# Mutating a minibinder against a GAF domain-containing protein

The target is a GAF domain-containing protein from Thermoactinomycetaceae, possibly one domain of a longer chain.

Target sequence: MHKAELLDELRSRIGVASDRCTGNIEELYGFVCDSLYEEMPCYQSVSIYQLSKTHFIRQVHAGNETLPANIPFGEGLFSIAAVRGSMVHEYIRQQSQVFVPFYFGHHLIGQLVVVSKLQQMIDEEEVSLFCELASLFETKVNEFGAPHG

Starting design, a 94-residue minibinder: RKRRRIRLLVSVEDGVLYFFALDGDRAVLFTKTPDGVRVRRVNLDGEEEEEEEEELSEVELQILEEVVELVEEEEVEENGQTVYEIEVEDEEEQ

Predicted structure:
């Protein structure tokens, strides 16, 4: 299967899971991390972190641990991406690392973090999908917080 | 004279104000206690510079003043962290 077709299948599967998600965003986070890790052969880990007080804390994880579960505030690409408000993609220690923050208003909800296997590159089509997923998370969080119509 | 926007992530723990500012290719972590302000300056490519008790630049002073106002005017909770955007002015040419 070509990558573009695989990414489209992921979009469709995740869209269905999102439509079925009615109140527990962590279930959607889990499904997304599992789906990305299981379907894409080049990822070593897929995680979602949340900033709590003075640490980014790994809330959901699929794959093999490559980054610590707790990251101090102000350290590394976690803080840079969160402040910039946009995706950060770097190649560090022979691994692509992609950090995608997502927000409710000005409040940081979390950060999707994808780390490739050694000597693997994450390309722009994959990064585009991650940004779409972050936007989906923002939408779902807003729906769960919306007043009853 | 030139104005630009700087984004900040602000968090508070035990009376200590932490804020992380991104200004171009440089990142600055401020730690403010009642006793003073410390800064840690980092290039985005990973080089870390000396920080404590260093003299603040004019831009860094503007950042500090703006954050202090944000804290005074808004509730900065220890639960949940917020991104702010502030304006600063480059020195001279003004």
């Amino acid at each position: 299967m070509h990558k573009a077709e695989l990414l489209d299948e992921l979009r469709s599967r995740i869209g269905v899971a999102s439509d079925r998600c009615t109140g527990n965003i962590e279930e959607l986070y889990g499904f997304v991390c599992d789906s990305l890790y299981e379907e894409m052969p080049c990822y070593q880990s897929v995680s979602i972190y949340q900033l709590s007080k003075t640490h980014f804390i790994r809330q959901v994880h699929a794959g093999n641990e490559t980054l610590p579960a707790n990251i101090p505030f102000g350290e590394g690409l976690f803080s840079i991406a969160a402040v910039r408000g946009s995706m950060v993609h770097e190649y560090i220690r022979q691994q692509s690392q992609v950090f995608v923050p997502f927000y409710f208003g000005h409040h940081l909800i979390g950060q999707l973090v994808v780390v490739s296997k050694l000597q693997q590159m994450i390309d722009e089509e994959e990064v585009s999908l991650f940004c779409e997923l972050a936007s989906l998370f923002e939408t779902k969080v807003n729906e769960f917080g919306a007043p009853h119509g | 004279r030139k104005r630009r926007r700087i984004r900040l992530l602000v968090s508070v723990e035990d009376g200590v104000l932490y804020f992380f500012a991104l200004d171009g290719d440089r990142a600055v972590l401020f730690t403010k206690t009642p006793d003073g302000v410390r800064v840690r300056r980092v290039n985005l490519d990973g080089e870390e510079e000396e920080e404590e008790e260093e003299e603040l630049s004019e831009v860094e002073l503007q950042i500090l003043e703006e954050v202090v106002e944000l804290v005074e005017e808004e509730e900065v909770e220890e639960n949940g962290q917020t991104v702010y955007e502030i304006e600063v002015e480059d020195e001279e040419e003004q």

The site on the target includes a helical stretch bearing Ile80, Val83 and Arg84, a loop with Phe73, Gly74 and Glu75, a patch around Leu51, Lys53 and Thr54, and an edge running from His106 to Leu108. The starting binder meets it mostly with its strands.

Structures and binding outcomes here are all computed, and none is measured. Each trial mutates the best design so far, called the reference, and is compared with it.

## Trial 1: R7I and L29I

For R7I with L29I, the predicted change in binding is a large decrease. In the reference, Arg7 on the binder's first strand hydrogen-bonds to the backbone of target Val83 and Arg84, while Leu29 on the third rests on target Phe73 and Gly74. The mutant yields no reliable complex. Isoleucine cannot make those hydrogen bonds, a plausible cause, but the two mutations are not separated. Both are dropped.

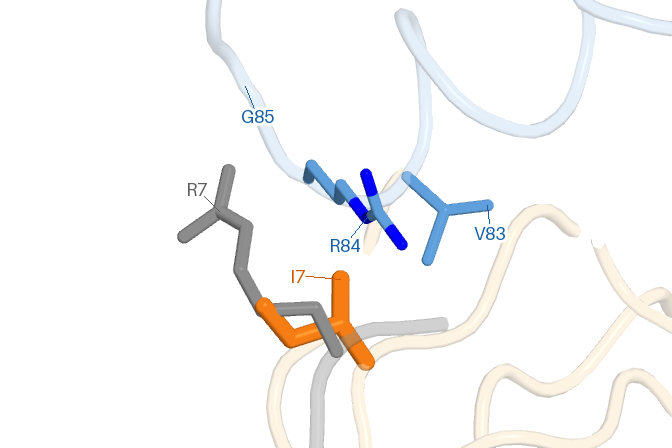
Close-up of R7I near target Val83, Arg84 and Gly85, with the old side chain gray, the new one orange and target residues blue. Each close-up shows one of several predicted models, with close polar atoms joined by dashes; some don't hold up in repeat predictions, and the text doesn't count them.

## Trial 2: L44F

L44F comes out probably indistinguishable from the reference in predicted binding. Leu44, in a binder loop, lies against target Ile80, and phenylalanine keeps that contact while also reaching target Arg84. There seems to be room for a ring but no reward for one, so Leu44 stays.

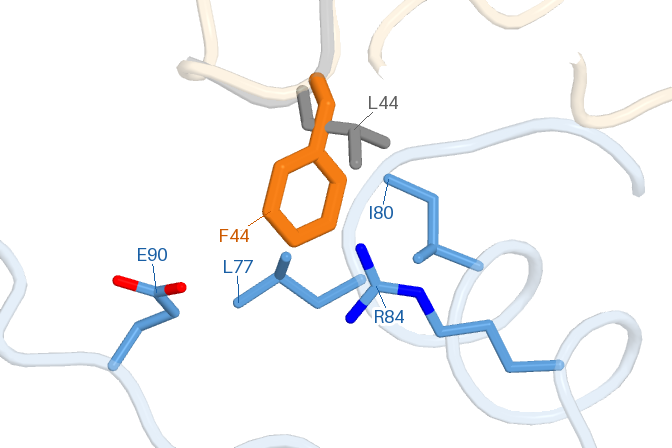
L44F beside target Leu77, Ile80, Arg84 and Glu90.

## Trial 3: L9R

As a result of L9R, predicted affinity falls sharply. Leu9, on the binder's first strand, sits against target Leu51, Phe73 and Val83. With arginine there, the binder cannot be placed with confidence. Burying a charge among these nonpolar side chains is probably too costly, and Leu9 is retained.

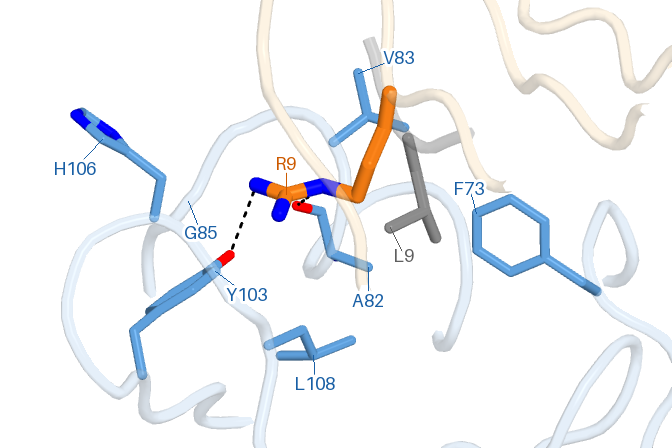
L9R with target residues including Phe73, Ala82, Val83 and Leu108.

## Trial 4: V42Y

For V42Y, the computed change in binding is a large increase. Val42, on the binder's fourth strand, has no consistent contact with the target, whereas tyrosine lies against target Gly74 and Glu75. Glycine leaves the loop's backbone exposed, which likely suits a flat ring.

The neighbouring binder loop changes too. Its Gly46 gains a backbone hydrogen bond with target Gly76, and its Asp45 comes near the like-charged target Glu90. Binder Leu29 loses target Gly74, and binder Leu44 loses its packing on target Ile80. The V42Y design becomes the reference.

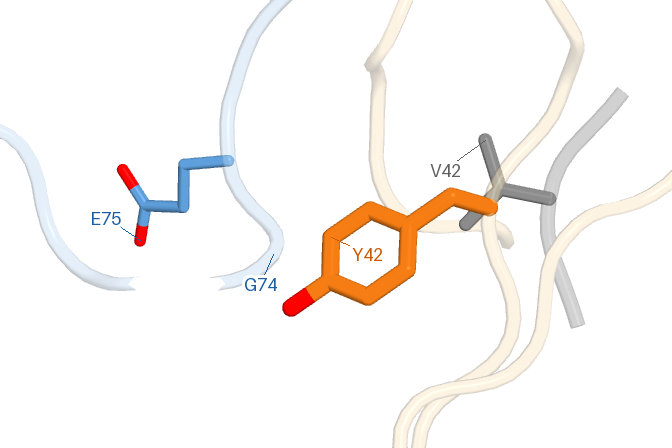
V42Y next to target Gly74 and Glu75.

## Trial 5: F20Y and Y42F

F20Y with Y42F is predicted to bind about as well as the reference. On the binder's second strand, Tyr20 covers the same target residues as Phe20: Phe73, Gly74, Ser79, Ile80 and Val83. Binder Phe42 likewise keeps target Gly74 and Glu75. Unless the effects cancel, the rings appear to matter more than the hydroxyls. Neither mutation is adopted.

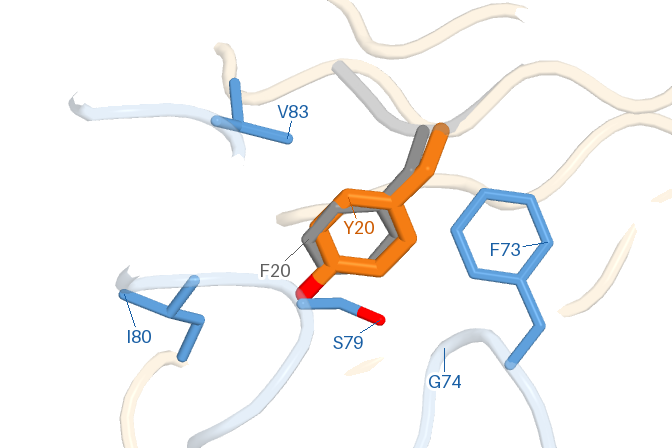
F20Y among target Phe73, Gly74, Ser79, Ile80 and Val83.

## Trial 6: R7A and L22I

With R7A and L22I, modelled affinity drops steeply. Binder Ala7 only grazes target Val83, and arginine's backbone-directed hydrogen bonds are gone. On the binder's second strand, Leu22 contacts target Arg84, and isoleucine adds target Ile80 and Val83. Binder Leu9 meanwhile loses target Val83. The missing arginine is a likely cause, though L22I could contribute. The pair is discarded.

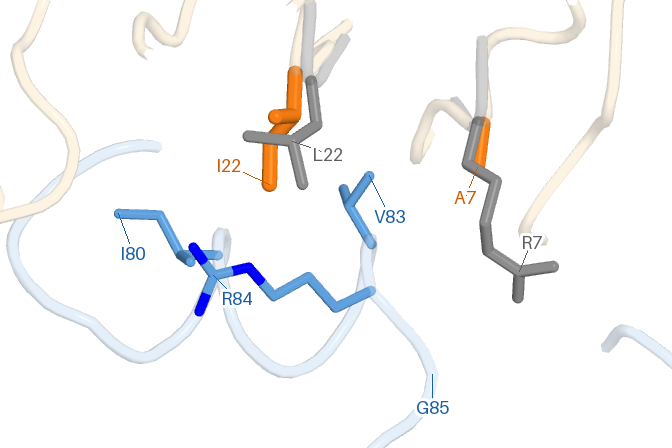
L22I and R7A near target Ile80, Val83, Arg84 and Gly85.

## Trial 7: L29D and Q81M

For L29D with Q81M, the expected change in binding is a decrease. Binder Asp29 scarcely reaches target Phe73, on which leucine rests. On the binder's fifth strand, Met81 keeps glutamine's contact with target Leu51 and backbone pairing with Leu108, and spreads onto target Thr54, His55, Phe56 and Phe73. Binder Ser11 loses its hydrogen bond to the backbone of target Lys53.

A carboxylate beside an aromatic patch may outweigh the added packing, but neither mutation is isolated. The reference stands.

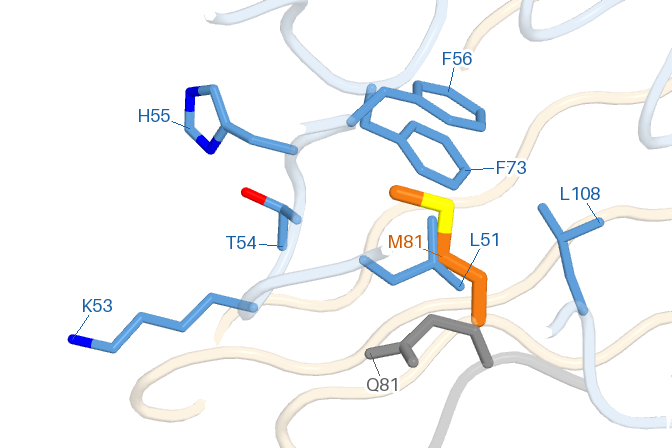
Q81M with target residues including Leu51, Thr54, Phe56, Phe73 and Leu108.

## Trial 8: L22N

L22N is predicted to bind far more loosely than the reference. Binder Leu22 lies along target Arg84, and the asparagine variant gives no trustworthy bound structure. An arginine has a nonpolar stem, which a leucine probably covers better than a short polar amide does. Leu22 remains.

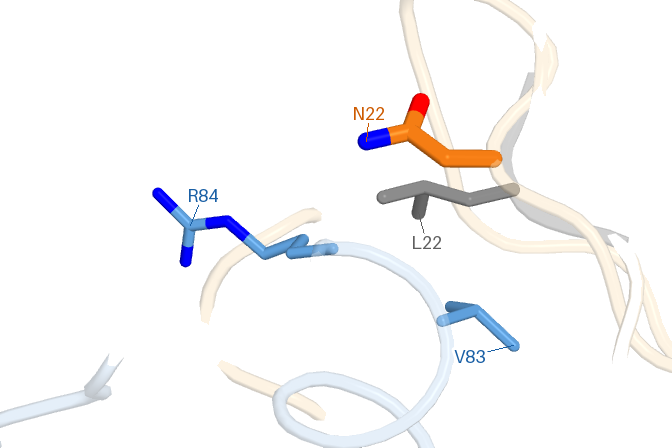
L22N beside target Val83 and Arg84.

## Trial 9: Y42D

Following Y42D, computed affinity decreases. Binder Asp42 makes no lasting target contact, so the packing on target Gly74 and Glu75 disappears, along with the bond between binder Gly46 and target Gly76. Binder Leu29 and Leu44 recover their earlier contacts, much as with valine at position 42. This supports the need for a ring, and an acid may also be unwelcome near target Glu75. Tyr42 is kept.

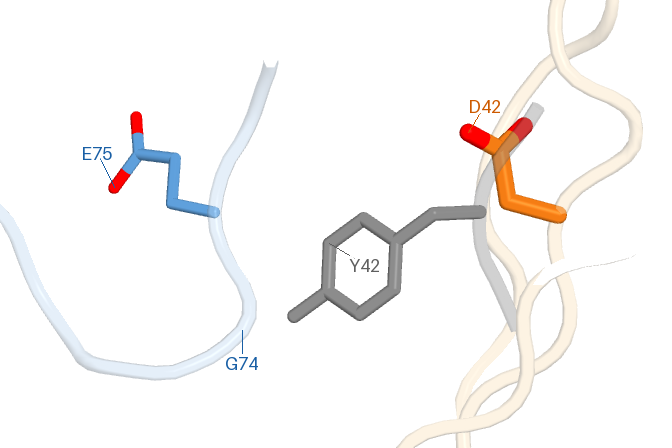
Y42D next to target Gly74 and Glu75.

## Trial 10: R7Q

For R7Q, the modelled change in binding is a large decrease. Binder Gln7 only brushes target Val83 and Arg84, without hydrogen-bonding to their backbone. This mutation isolates position 7, and it agrees with the isoleucine and alanine variants. Polarity alone seems insufficient: arginine's reach and charged tip probably suit the carbonyls at the end of the target helix. Arg7 stays.

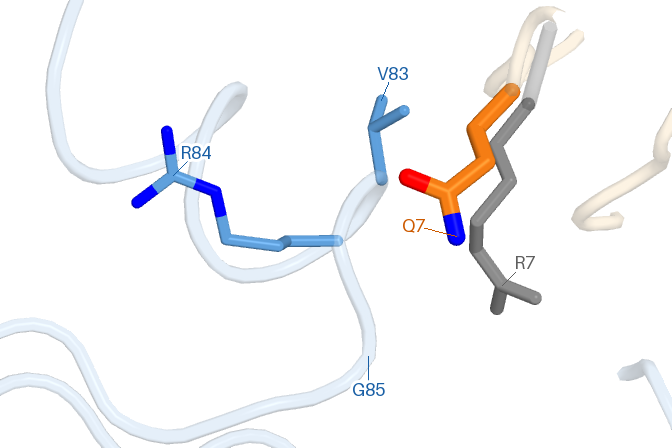
R7Q near target Val83, Arg84 and Gly85.

## Trial 11: S11L and E13Y

S11L with E13Y is predicted to bind more tightly than the reference. Both lie on the binder's first strand. Leu11 trades serine's hydrogen bond to the backbone of target Lys53 for packing on target Thr54 and Phe73. Tyr13 keeps glutamate's contact with target Lys53 and adds Thr54. Binder Gln81 also gains a hydrogen bond to the backbone of target Leu51 and contact with His107.

Broader nonpolar coverage may explain the gain, though neither mutation can be credited alone. Both enter the new reference.

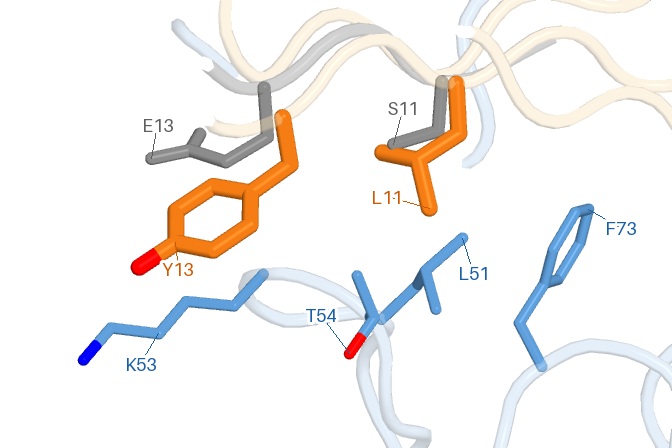
S11L and E13Y with target Leu51, Lys53, Thr54 and Phe73.

## Trial 12: Y13K and D45L

After Y13K and D45L, predicted affinity holds. Binder Lys13 lies on target Lys53 and Thr54 just as tyrosine does, suggesting that a ring is optional here. Binder Leu45 replaces the like-charge approach to target Glu90 with packing. Removing that apparent repulsion brings no net benefit in this pair, and the reference is unchanged.

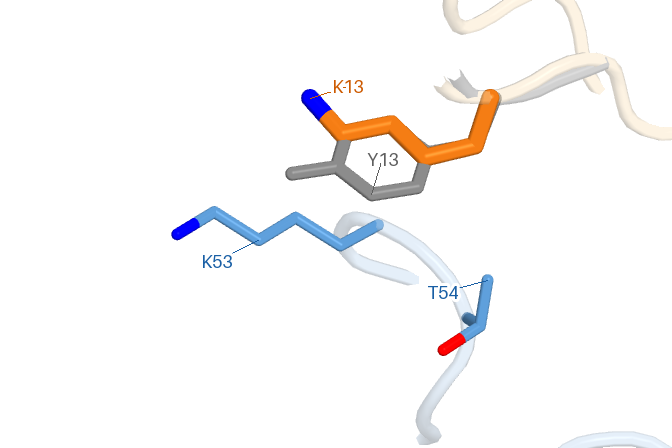
Y13K against target Lys53 and Thr54.

## Trial 13: N79D and Q81Y

For N79D with Q81Y, the expected change in binding is essentially none. Position 79, on the binder's fifth strand, has no regular target contact with either residue. Binder Tyr81 keeps target Leu51 and the backbone pairing with Leu108, but its side-chain hydrogen bond moves from the backbone of target Leu51 to that of Lys53. Binder Thr82 takes over contact with target His107. These look like even exchanges, and neither mutation is carried forward.

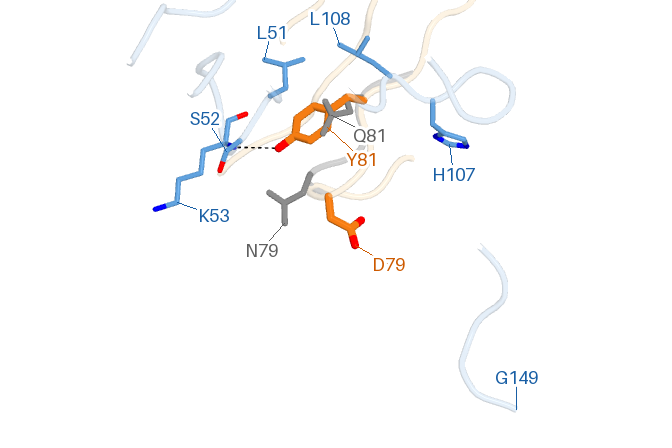
Q81Y and N79D with target residues including Leu51, Lys53, His107 and Leu108.

## Trial 14: L44Y and Q81I

L44Y with Q81I is probably level with the reference in computed binding. Binder Tyr44, like leucine, only skims target Leu77, Ile80 and Arg84. Binder Ile81 gives up glutamine's side-chain hydrogen bond and nestles against target Leu51, Phe56, Phe73 and Leu108, with the backbone pairing intact. Nonpolar packing may compensate for the lost bond. The pair is set aside.

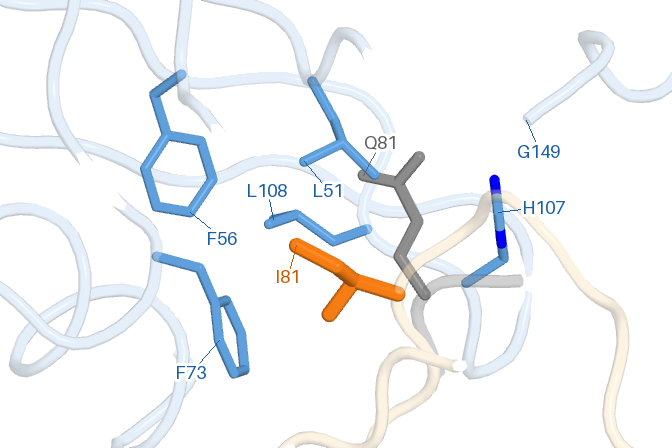
Q81I with target residues including Leu51, Phe56, Phe73 and Leu108.

## Trial 15: Y18R

With Y18R, modelled affinity holds. Tyr18, on the binder's second strand, covers target Thr54 and Phe73, and arginine does the same. Its stem probably supplies the contact while its charge stays near solvent. Tyr18 remains in the reference.

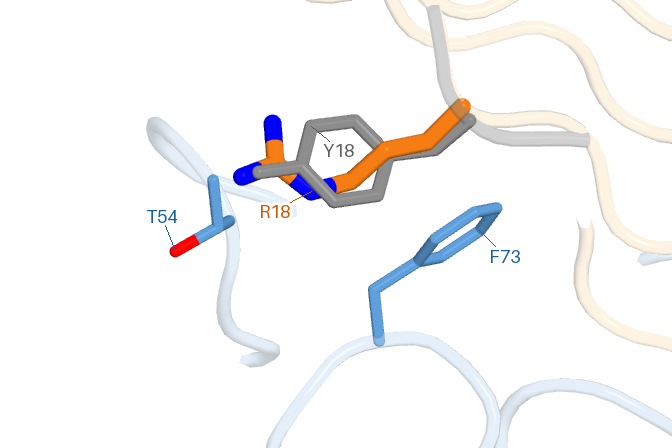
Y18R beside target Thr54 and Phe73.

## Trial 16: F20R and L44F

For F20R with L44F, the predicted change in binding is a large decrease. Binder Phe20 spans the surface from target Phe73 to Val83, while binder Leu44 hardly meets the target. No dependable complex emerges for the mutant. L44F alone is neutral on the starting design, so suspicion falls on F20R, which puts a charge on a largely nonpolar surface. Both are dropped.

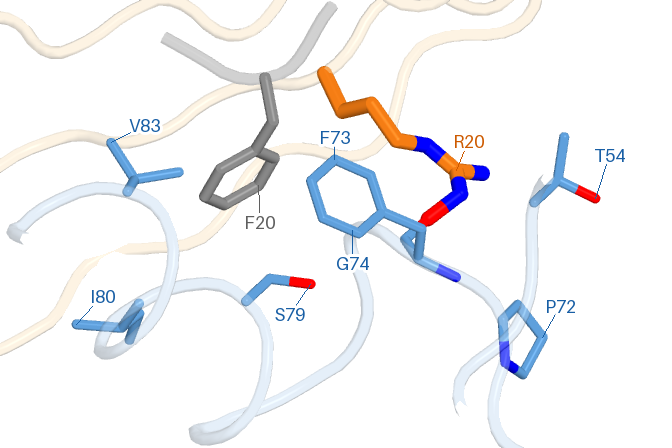
F20R with target residues including Phe73, Gly74, Ser79, Ile80 and Val83.

## Trial 17: Y18L and Q81N

Y18L with Q81N shows no clear difference from the reference in predicted binding. Binder Leu18 preserves the contacts with target Thr54 and Phe73. Binder Asn81 stays against target Leu51 and His107, but now bonds to the backbone of target Leu108 through its side chain and to His107 through its own backbone. Binder Thr82 loses its packing on target His106. This edge seems to accept alternative bonding patterns, and the reference stands.

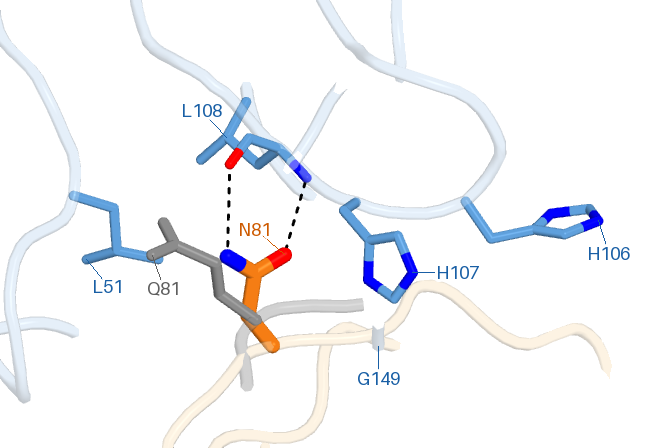
Q81N with target residues including Leu51, His106, His107 and Leu108.

## Trial 18: Y13F and Y18K

As a result of Y13F and Y18K, expected affinity stays about the same. Binder Phe13 keeps target Lys53 but loses Thr54, and binder Leu11 picks up target Lys53. Binder Lys18 covers target Thr54 and Phe73, again suggesting that a stretch of hydrocarbon is enough there. Neither mutation is kept.

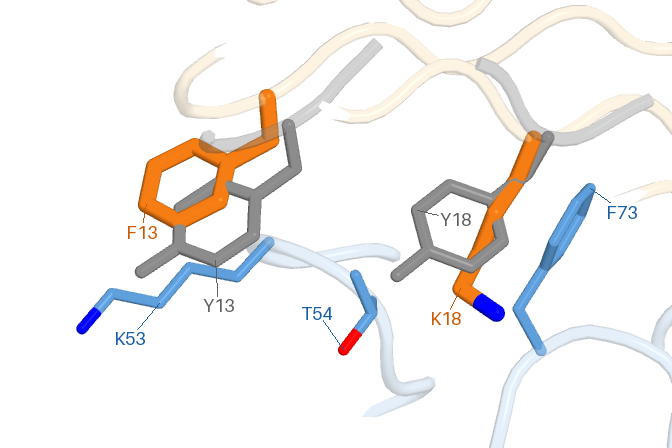
Y18K and Y13F near target Lys53, Thr54 and Phe73.

## The final design

The best design is the reference from trial 11, carrying V42Y, S11L and E13Y. Its interface is modelled with confidence, and it is predicted to bind far better than the starting design.

Final sequence: RKRRRIRLLVLVYDGVLYFFALDGDRAVLFTKTPDGVRVRRYNLDGEEEEEEEEELSEVELQILEEVVELVEEEEVEENGQTVYEIEVEDEEEQ

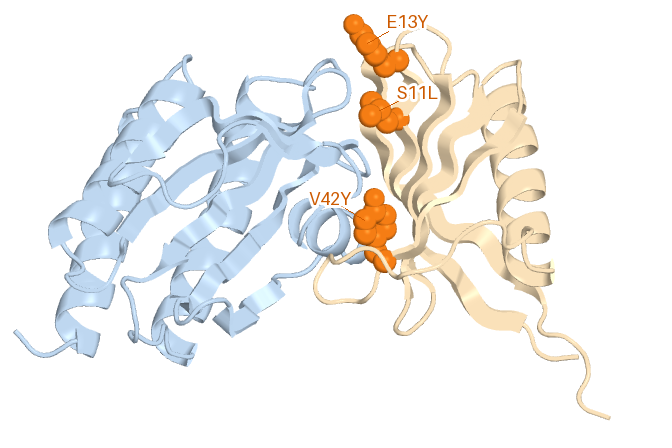
The whole final complex, with the target pale blue, the binder pale orange and side chains that differ from the start as orange spheres.

## What this target wants

The predictions favor a nonpolar centre over target Phe73, Ile80, Val83 and the stem of Arg84, supplied by binder Leu9, Phe20 and Leu22. Tyrosine also appears acceptable at position 20. Beside this centre, they favor binder Arg7 bonded to the backbone of target Val83 and Arg84, and an aromatic ring at binder position 42 against target Gly74 and Glu75. Binder Leu11 and Tyr13, as a pair, improve predicted binding around target Lys53, Thr54 and Phe73.

The binder's fifth strand pairs with the backbone of target His106 and Leu108, and its position 81 accepts varied side chains. Binder positions 13, 18, 44, 45 and 79 also tolerate the substitutions noted above, although most are tested only in pairs. Extra contacts alone do not guarantee a predicted gain.

The predictions argue against replacing binder Arg7, or placing arginine at position 9, asparagine at 22 or aspartate at 42. On evidence from paired mutations, they also discourage arginine at binder position 20 and, less certainly, aspartate at 29.